# Antibody variants against ABC-three component system middle component 6

A binder at this site must cover exposed aromatic and aliphatic side chains while satisfying the aspartates among them. The target is ABC-three component system middle component 6 from Pseudomonadaceae, and the binder is an antibody Fv. All structures and binding outcomes here are computed predictions, not assay measurements.

Target sequence: MSMLTLDSDPVLNPVNIGAELISFMLSKESNRFQLDDLYRFVQGRFSVSYDVFAYTMDWLYLIGAVDMDERGVVQYAP

Starting design: VH: QVQLVQSGAEVKKPGASVKVSCKAFGYTFYLDSIHWVRQAPGQGLEWVGWISPKYGDTRYAQKFQGRVTMTRDTSISTAYMELSRLRSDDTAVYYCARSRLFMQKALYSWGQGTMVTVSS VL: DIQMTQSPSSVSASVGDRVTIACQASQYFKNLHNWYQQRPGKAPQLLIYKANILKSGVPSRFSGSGSGTDFTLTINSLQPEDFATYYCQQASPLDLTFGGGTKLEIK

In silico complex, binder last:
């Protein structure tokens, strides 16, 4: 496992946070997640604000790993 | 159907503060981020910062750190930007704009702008 | 901080012409390339996001592309309503930066 960069590091990028989000979602029985639960996980793990979380989610969406409905329910769909 | 309506023009003296409001209509206020962007007369666009209405998180461009505060009141779907210790080079139109998850931080909807004039 | 270089700063062109506007960012962030149109006295409006996706209602004569740190906006067959100022935008995880703008004027 590669060493993770902490949230105060200006080089922090979506791959590190995204990998932890994917691992978190894979550890659960469901492929559906509330947006709040994902944000609180990232916030707790990396001590980052919503803008960093949102950037990471945009990247996961771009690579096809997640989608979200209008109610804020996130679906993990690799 | 999505509209952002901003408060009216302001004239301020150097050293004063200004607070601009941005009220959202026709969408779920808490799912977007609200950005503030300014434009001095005849000049380009300059990002000031953003707020998450749902979570209250903010980030400010380094140039404005220590002088700007962004807040919101979710009960009336309104975001605010307050800029303190005003200088003449803060004279600009101040826009609020929205970004949404999965749109790559694109500012897809803009308010009409609020002119702030700082003069002695 | 992202630095943006947008060129040209102004272009004179005629209705029916093809115009290309370029931006170069100091750092690459894939698909965080957005373009805005601002008509005189109006707020900016989103044209293109994710480098090449047209916002709903934007005419197909507009197109965007990007590779690495270089992005372009192309307008095929200019119309009278296209004479405006255009801005590119690059986002990072922490901030947004706009290009300096390109004023497109009627020749």
């Amino acid at each position: 496992m590669s060493m993770l960069t902490l949230d105060s590091d200006p080089v922090l990028n979506p791959v590190n946070i995204g990998a932890e989000l994917i691992s978190f979602m894979l550890s659960k029985e469901s492929n559906r997640f509330q947006l709040d639960d994902l944000y609180r996980f990232v916030q707790g793990r990396f001590s980052v604000s919503y803008d960093v979380f949102a950037y990471t989610m945009d990247w996961l969406y771009l690579i096809g790993a997640v989608d979200m409905d209008e109610r804020g329910v996130v679906q993990y769909a690799p | 159907q999505v509209q952002l309506v901003q408060s009216g023009a302001e004239v301020k003296k150097p050293g004063a503060s200004v607070k601009v409001s941005c009220k959202a209509f026709g969408y779920t206020f808490y799912l977007d981020s609200i950005h503030w962007v300014r434009q001095a007369p005849g000049q380009g666009l300059e990002w000031v910062g953003w707020i998450s209405p749902k979570y209250g998180d903010t980030r400010y461009a380094q140039k404005f750190q220590g002088r700007v505060t962004m807040t919101r009141d979710t009960s009336i779907s309104t975001a605010y930007m307050e800029l303190s210790r005003l200088r003449s080079d803060d004279t600009a139109v101040y826009y609020c704009a929205r970004s949404r998850l999965f749109m790559q931080k694109a500012l897809y909807s803009w308010g009409q702008g609020t002119m702030v004039t700082v003069s002695s | 901080d992202i630095q943006m270089t947008q060129s040209p700063s102004s272009v004179s062109a005629s209705v029916g012409d093809r115009v290309t506007i370029a931006c170069q960012a100091s750092q690459y962030f894939k698909n965080l390339h957005n373009w805005y149109q601002q008509r005189p006295g109006k707020a900016p409006q989103l044209l293109i996001y994710k480098a090449n996706i047209l916002k709903s209602g934007v005419p197909s004569r507009f197109s965007g592309s990007g590779s690495g740190t270089d992005f372009t906006l192309t307008i095929n067959s200019l119309q009278p309503e296209d004479f405006a100022t255009y801005y590119c935008q690059q986002a990072s995880p922490l901030d947004l930066t706009f290009g300096g703008g390109t004023k497109l004027e009627i020749k």

Numbering is sequential along each chain. Binder residues are marked VH or VL, and unmarked residues belong to the target.

## Lysine in place of VH Tyr55, tyrosine in place of VH Leu101

VH Tyr55 hydrogen-bonds to Asp36 and lies against Tyr39 and Tyr50, while VH Leu101 contacts Leu35, Ala54 and Met68. For this design, we expect binding to be far weaker than the starting design's. No reliable pose emerges. Lost aromatic packing or crowding by the new ring could be responsible.

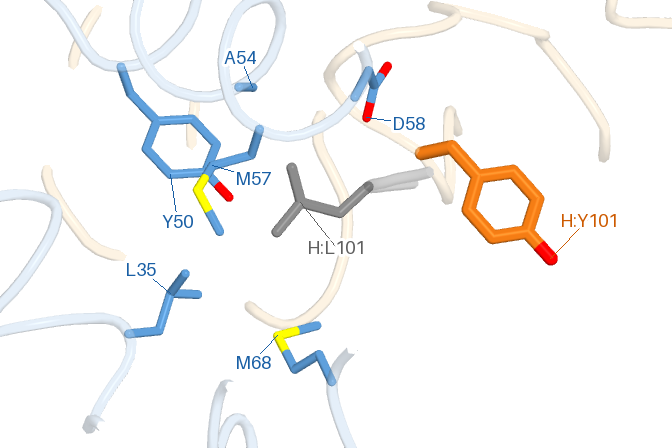
Tyrosine (orange) in place of VH Leu101 (gray) is overlaid on the earlier pose, with target Leu35, Ala54 and Met68 in blue. In every panel, a dashed line is a polar contact in that particular model; the discussion ignores those that don't recur across predictions.

## Glycine in place of VH Arg59, lysine in place of VH Phe102

VH Arg59 forms a salt bridge with Asp51 and hydrogen-bonds to Ser49. VH Phe102 rests on a patch including Met57, Tyr61 and Met68. Relative to the start, these edits make the predicted interaction far weaker. The pose is uncertain, and both edits plausibly remove complementary chemistry.

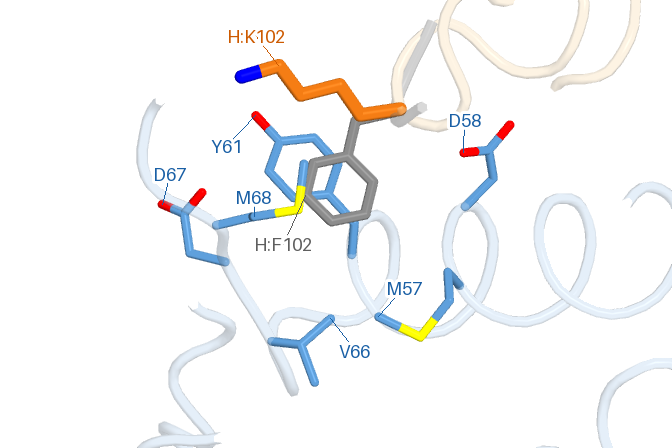
Lysine in place of VH Phe102 is overlaid on the earlier pose near Met57, Tyr61 and Met68.

## Leucine in place of VH Tyr55, valine in place of VL Phe29

VH Tyr55 engages Asp36, Tyr39 and Tyr50, whereas VL Phe29 only grazes target Tyr55. With these edits, the complex is predicted to form less readily than the starting one. Its geometry is unresolved, but leucine's lack of a ring and hydroxyl may matter.

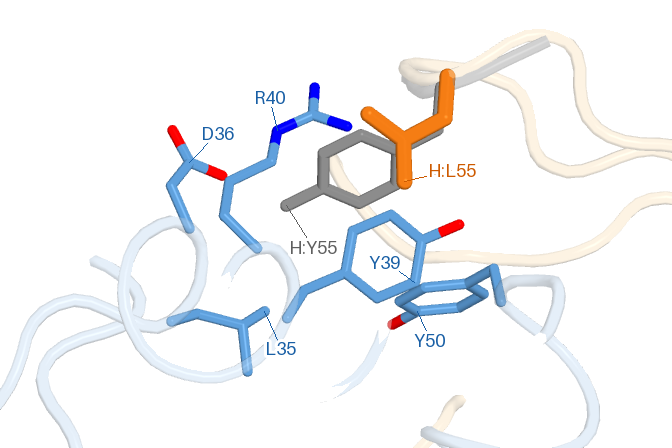
Leucine in place of VH Tyr55 is overlaid on the earlier pose near Asp36, Tyr39 and Tyr50.

## Tryptophan in place of VH Tyr55, tyrosine in place of VH Phe102

VH Tyr55 bonds to Asp36, and VH Phe102 sits against Met57, Tyr61 and Met68. The edited binder is expected to bind far less tightly than the start. It cannot be placed reliably, suggesting that aromatic character alone is insufficient at one or both positions.

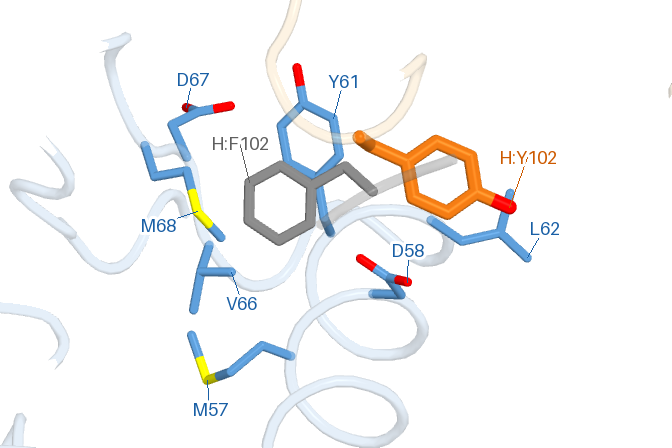
Tyrosine in place of VH Phe102 appears with Met57, Tyr61 and Met68.

## Lysine in place of VH Leu31, tyrosine in place of VH Trp50

VH Leu31 makes no stable contact, while VH Trp50 lies against Tyr50 and hydrogen-bonds to Asp51. Judged against the start, the pair confers greatly diminished predicted binding. No clear pose results. Tyrosine may fail to reproduce the indole's bonding geometry, though lysine could also contribute.

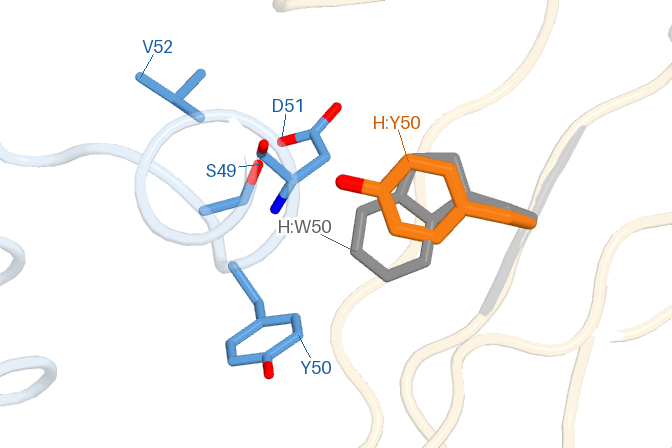
Tyrosine in place of VH Trp50 is overlaid on the earlier pose near target Tyr50 and Asp51.

## Histidine in place of VH Leu31, glycine in place of VL Ser92

VH Leu31 lacks a steady partner, and VL Ser92 brushes target Tyr55. With both edits adopted, the target is predicted to be held more tightly, and they are carried forward.

VH His31 now meets Leu35, while VL Gly92 remains marginal. VL Asn31 loses Leu62 and VL Leu32 loses target Tyr55. Histidine's new packing may help, but its effect cannot be separated from glycine's added flexibility.

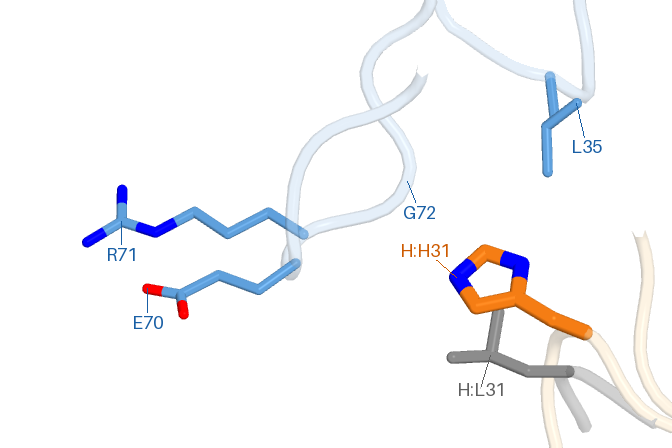
Histidine in place of VH Leu31 appears with Leu35, Glu70 and Arg71.

## Glycine in place of VH Phe102

VH Phe102 contacts Met57, Tyr61 and Met68, and its backbone bonds to Asp58. We expect far weaker binding than for the best design so far. No dependable pose remains, probably because removing the ring leaves this hydrophobic patch uncovered.

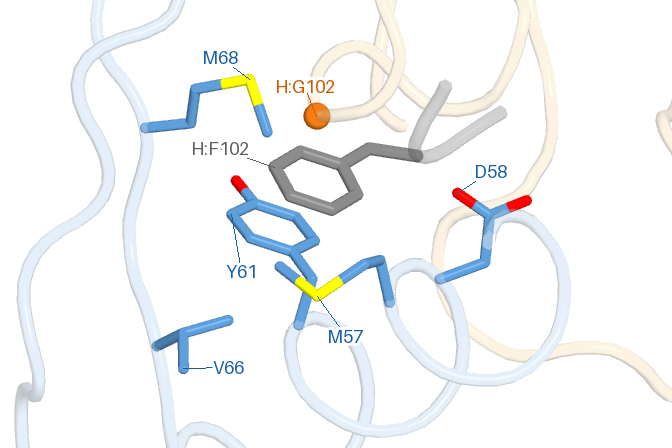
Glycine in place of VH Phe102 appears with Met57, Tyr61 and Met68.

## Tyrosine in place of VL Lys30

VL Lys30 now lies against Trp59. Relative to the best design so far, this edit makes the modelled interaction far stronger, and it is kept.

VL Tyr30 retains Trp59 and adds Pro14 and Val15. Elsewhere, VH Lys105 gains a hydrogen bond to the Asp51 backbone, and VL Leu32 reaches Leu62. A broad ring probably suits this nonpolar surface better than a flexible, charged chain.

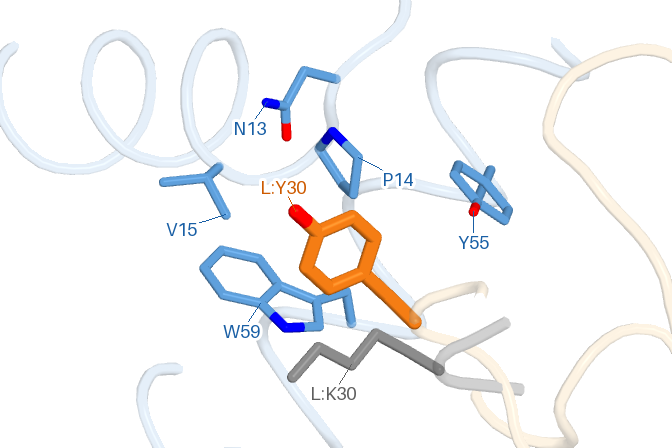
Tyrosine in place of VL Lys30 appears with Pro14, Val15 and Trp59.

## Leucine in place of both VH Tyr55 and VL Gln27

VH Tyr55 contacts Asp36, Tyr39 and Tyr50, while VL Gln27 has no lasting contact. The edited complex is predicted to form far less readily than that of the best design so far. Its pose is unresolved, but losing tyrosine's interactions is the likelier cause.

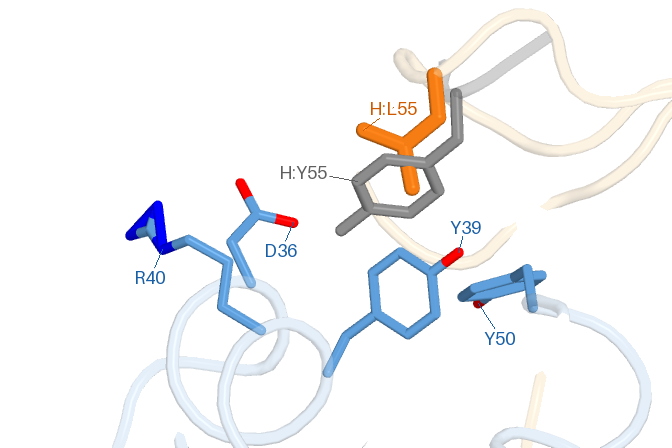
Leucine in place of VH Tyr55 appears with Asp36, Tyr39 and Tyr50.

## Tryptophan in place of VH Ser33, glutamine in place of VL Leu94

VH Ser33 skims Tyr50, and VL Leu94 rests on Leu12. This binder is expected to bind far less tightly than the best design so far. Without a trustworthy pose, crowding by tryptophan and a polar group facing Leu12 both remain possible causes.

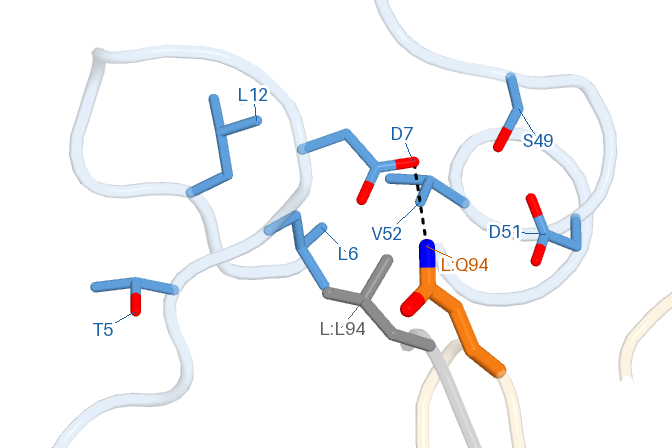
Glutamine in place of VL Leu94 appears with Leu6, Leu12 and Val52.

## Isoleucine in place of VH Asp57, phenylalanine in place of VL Leu94

VH Asp57 hydrogen-bonds to Tyr39 and the Tyr50 backbone, while VL Leu94 contacts Leu12. Judged against the best design so far, the edits confer sharply diminished predicted binding. The geometry is uncertain, but isoleucine's side chain cannot make those bonds, and phenylalanine may fit poorly.

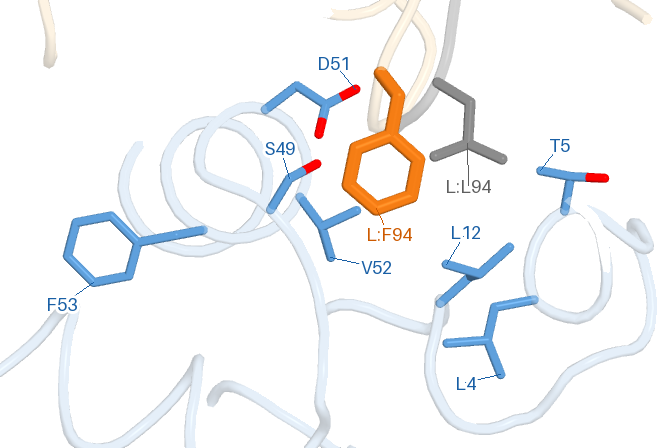
Phenylalanine in place of VL Leu94 is overlaid on the earlier pose near Leu12 and Val52.

## Isoleucine in place of VH Arg59, valine in place of VL Tyr30

VH Arg59 pairs with Asp51 and Ser49, and VL Tyr30 covers Pro14, Val15 and Trp59. Should these edits enter the best design so far, the target is predicted to be held far more weakly. No settled pose emerges. Losing the salt bridge, the ring or both could explain this.

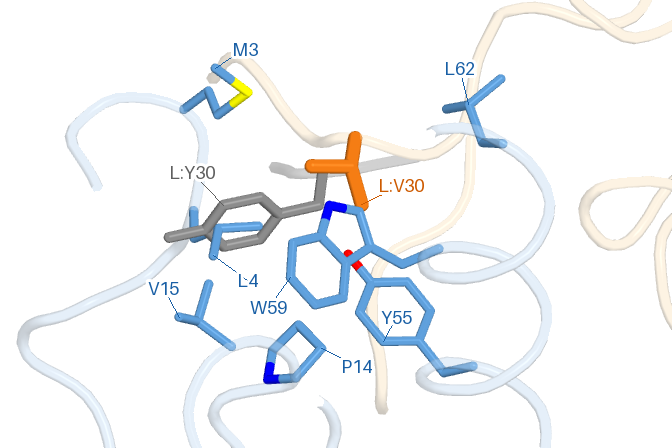
Valine in place of VL Tyr30 appears with Pro14, Val15 and Trp59.

## Threonine in place of VL Pro93

VL Pro93 sits against target Tyr55. For this design, we expect weaker binding than for the best so far.

VL Thr93 contacts Leu6 instead. Other VL residues gain contacts with Leu62, Tyr55 and Asp51, but VH His31 loses Leu35 and its backbone bond to Tyr50, and VH Lys105 loses its Asp51 bond. Proline's rigidity may help both chains sit well together.

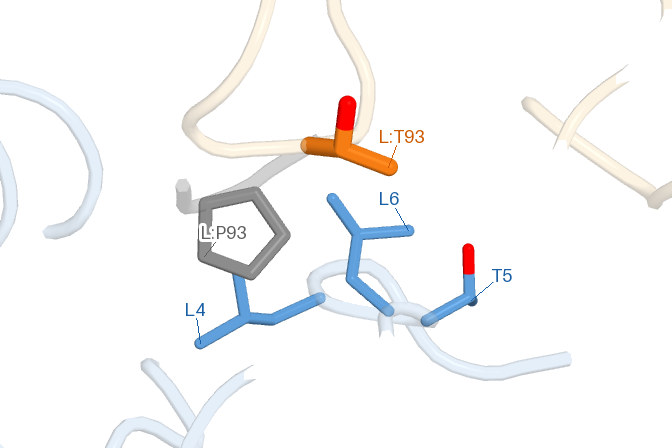
Threonine in place of VL Pro93 appears with Leu4, Thr5 and Leu6, the old binder overlaid on the new pose.

## Serine in place of VH Phe29, leucine in place of VL Thr97

Neither original residue touches the target consistently. Relative to the best design so far, the edits make the predicted interaction stronger, and both are kept.

VH Ser29 still has no steady partner, but VL Leu97 meets Met3. VL Ile2 and VL Phe29 also gain Met3, and VL Gln27 gains Thr5, while VH Gln104 loses a bond to the Asp58 backbone. Enclosing the target's N-terminal segment plausibly helps, although neither edit is tested alone.

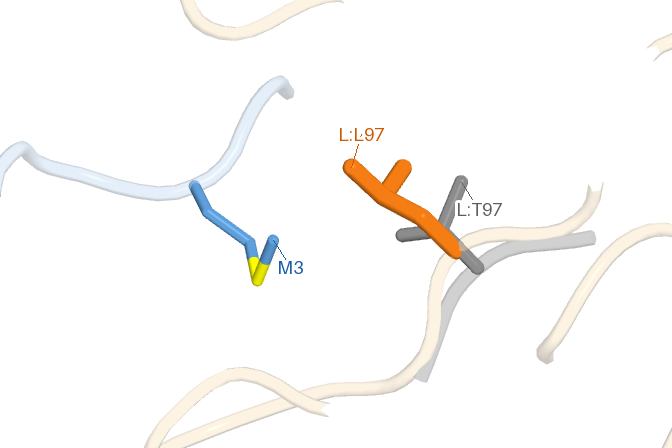
Leucine in place of VL Thr97 appears with Met3.

## Arginine in place of VH Lys105, phenylalanine in place of VL Tyr30

VH Lys105 lies on target Tyr55 and hydrogen-bonds with Asp51 and Asp58. VL Tyr30 covers Leu6, Pro14, Val15 and Trp59. The edited complex is predicted to form far less readily than that of the best design so far.

Arginine preserves lysine's contacts, while VL Phe30 trades Leu6 and Val15 for target Tyr55. VL Phe29 loses its backbone bond to that tyrosine and VL Pro93 loses Leu12, though VH Gln104 regains its bond. These modest shifts do not clearly explain so large a decline.

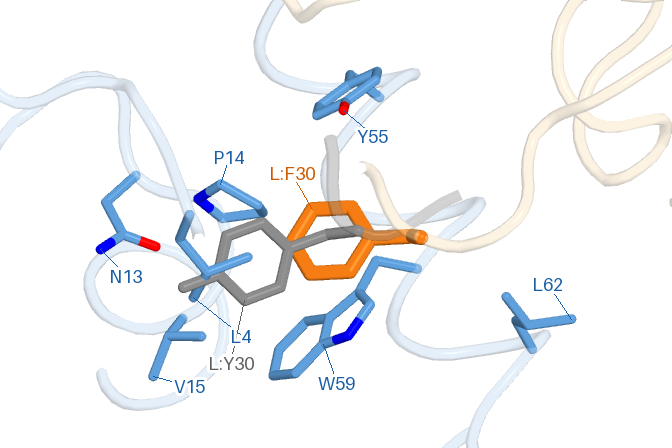
Phenylalanine in place of VL Tyr30 appears with target Pro14, Tyr55 and Trp59.

## Arginine in place of VH Leu101

VH Leu101 nestles against Leu35 and Ala54. With arginine, the binder is expected to bind far less tightly than the best design so far. No reliable placement results, and a long, charged side chain probably fits this nonpolar spot poorly.

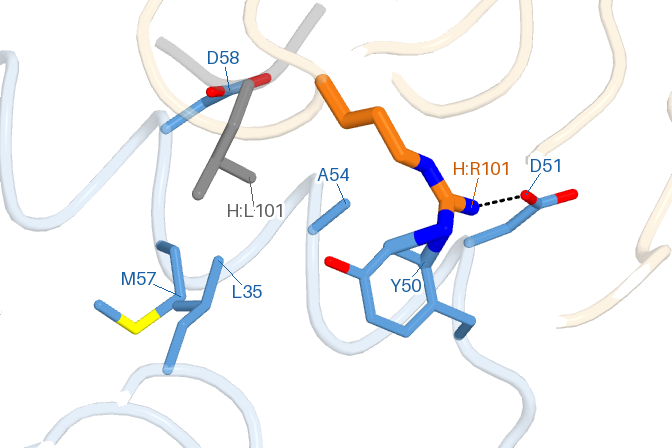
Arginine in place of VH Leu101 appears with Leu35 and Ala54.

## What the predictions favor

The best design overall carries VH Ser29, VH His31, VL Tyr30, VL Gly92 and VL Leu97, and is predicted to bind far more strongly than the start.

Final design: VH: QVQLVQSGAEVKKPGASVKVSCKAFGYTSYHDSIHWVRQAPGQGLEWVGWISPKYGDTRYAQKFQGRVTMTRDTSISTAYMELSRLRSDDTAVYYCARSRLFMQKALYSWGQGTMVTVSS VL: DIQMTQSPSSVSASVGDRVTIACQASQYFYNLHNWYQQRPGKAPQLLIYKANILKSGVPSRFSGSGSGTDFTLTINSLQPEDFATYYCQQAGPLDLLFGGGTKLEIK

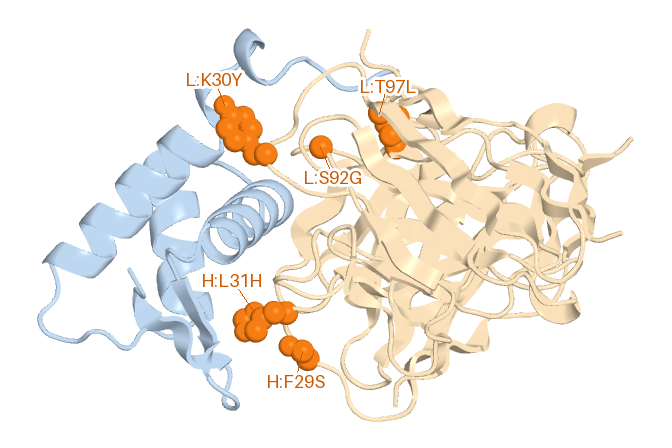
The final complex shows the target in pale blue, the binder in pale orange and the changed side chains as orange spheres.

On VH, the predictions favor nonpolar side chains beside a polar network. VH Leu101 covers Leu35 and Ala54, and VH Phe102 covers Met57, Tyr61, Val66 and Met68, each supported by a single-edit design. VH Trp50 and VH Arg59 engage Asp51, VH Tyr55 bonds to Asp36, VH Asp57 bonds to Tyr39, and VH His31 adds packing against Leu35, though evidence for these comes from paired edits.

On VL, they favor tyrosine at position 30 against Pro14, Val15 and Trp59, and rigid proline at 93. Less certainly, they favor leucines at VL 94 and 97, facing Leu12 and Met3.

They disfavor arginine at VH 101, removing the ring at VH 102, and designs that strip the target's aspartates of their partners. Even conservative replacements at the interface, tried here in pairs, can sharply reduce predicted binding.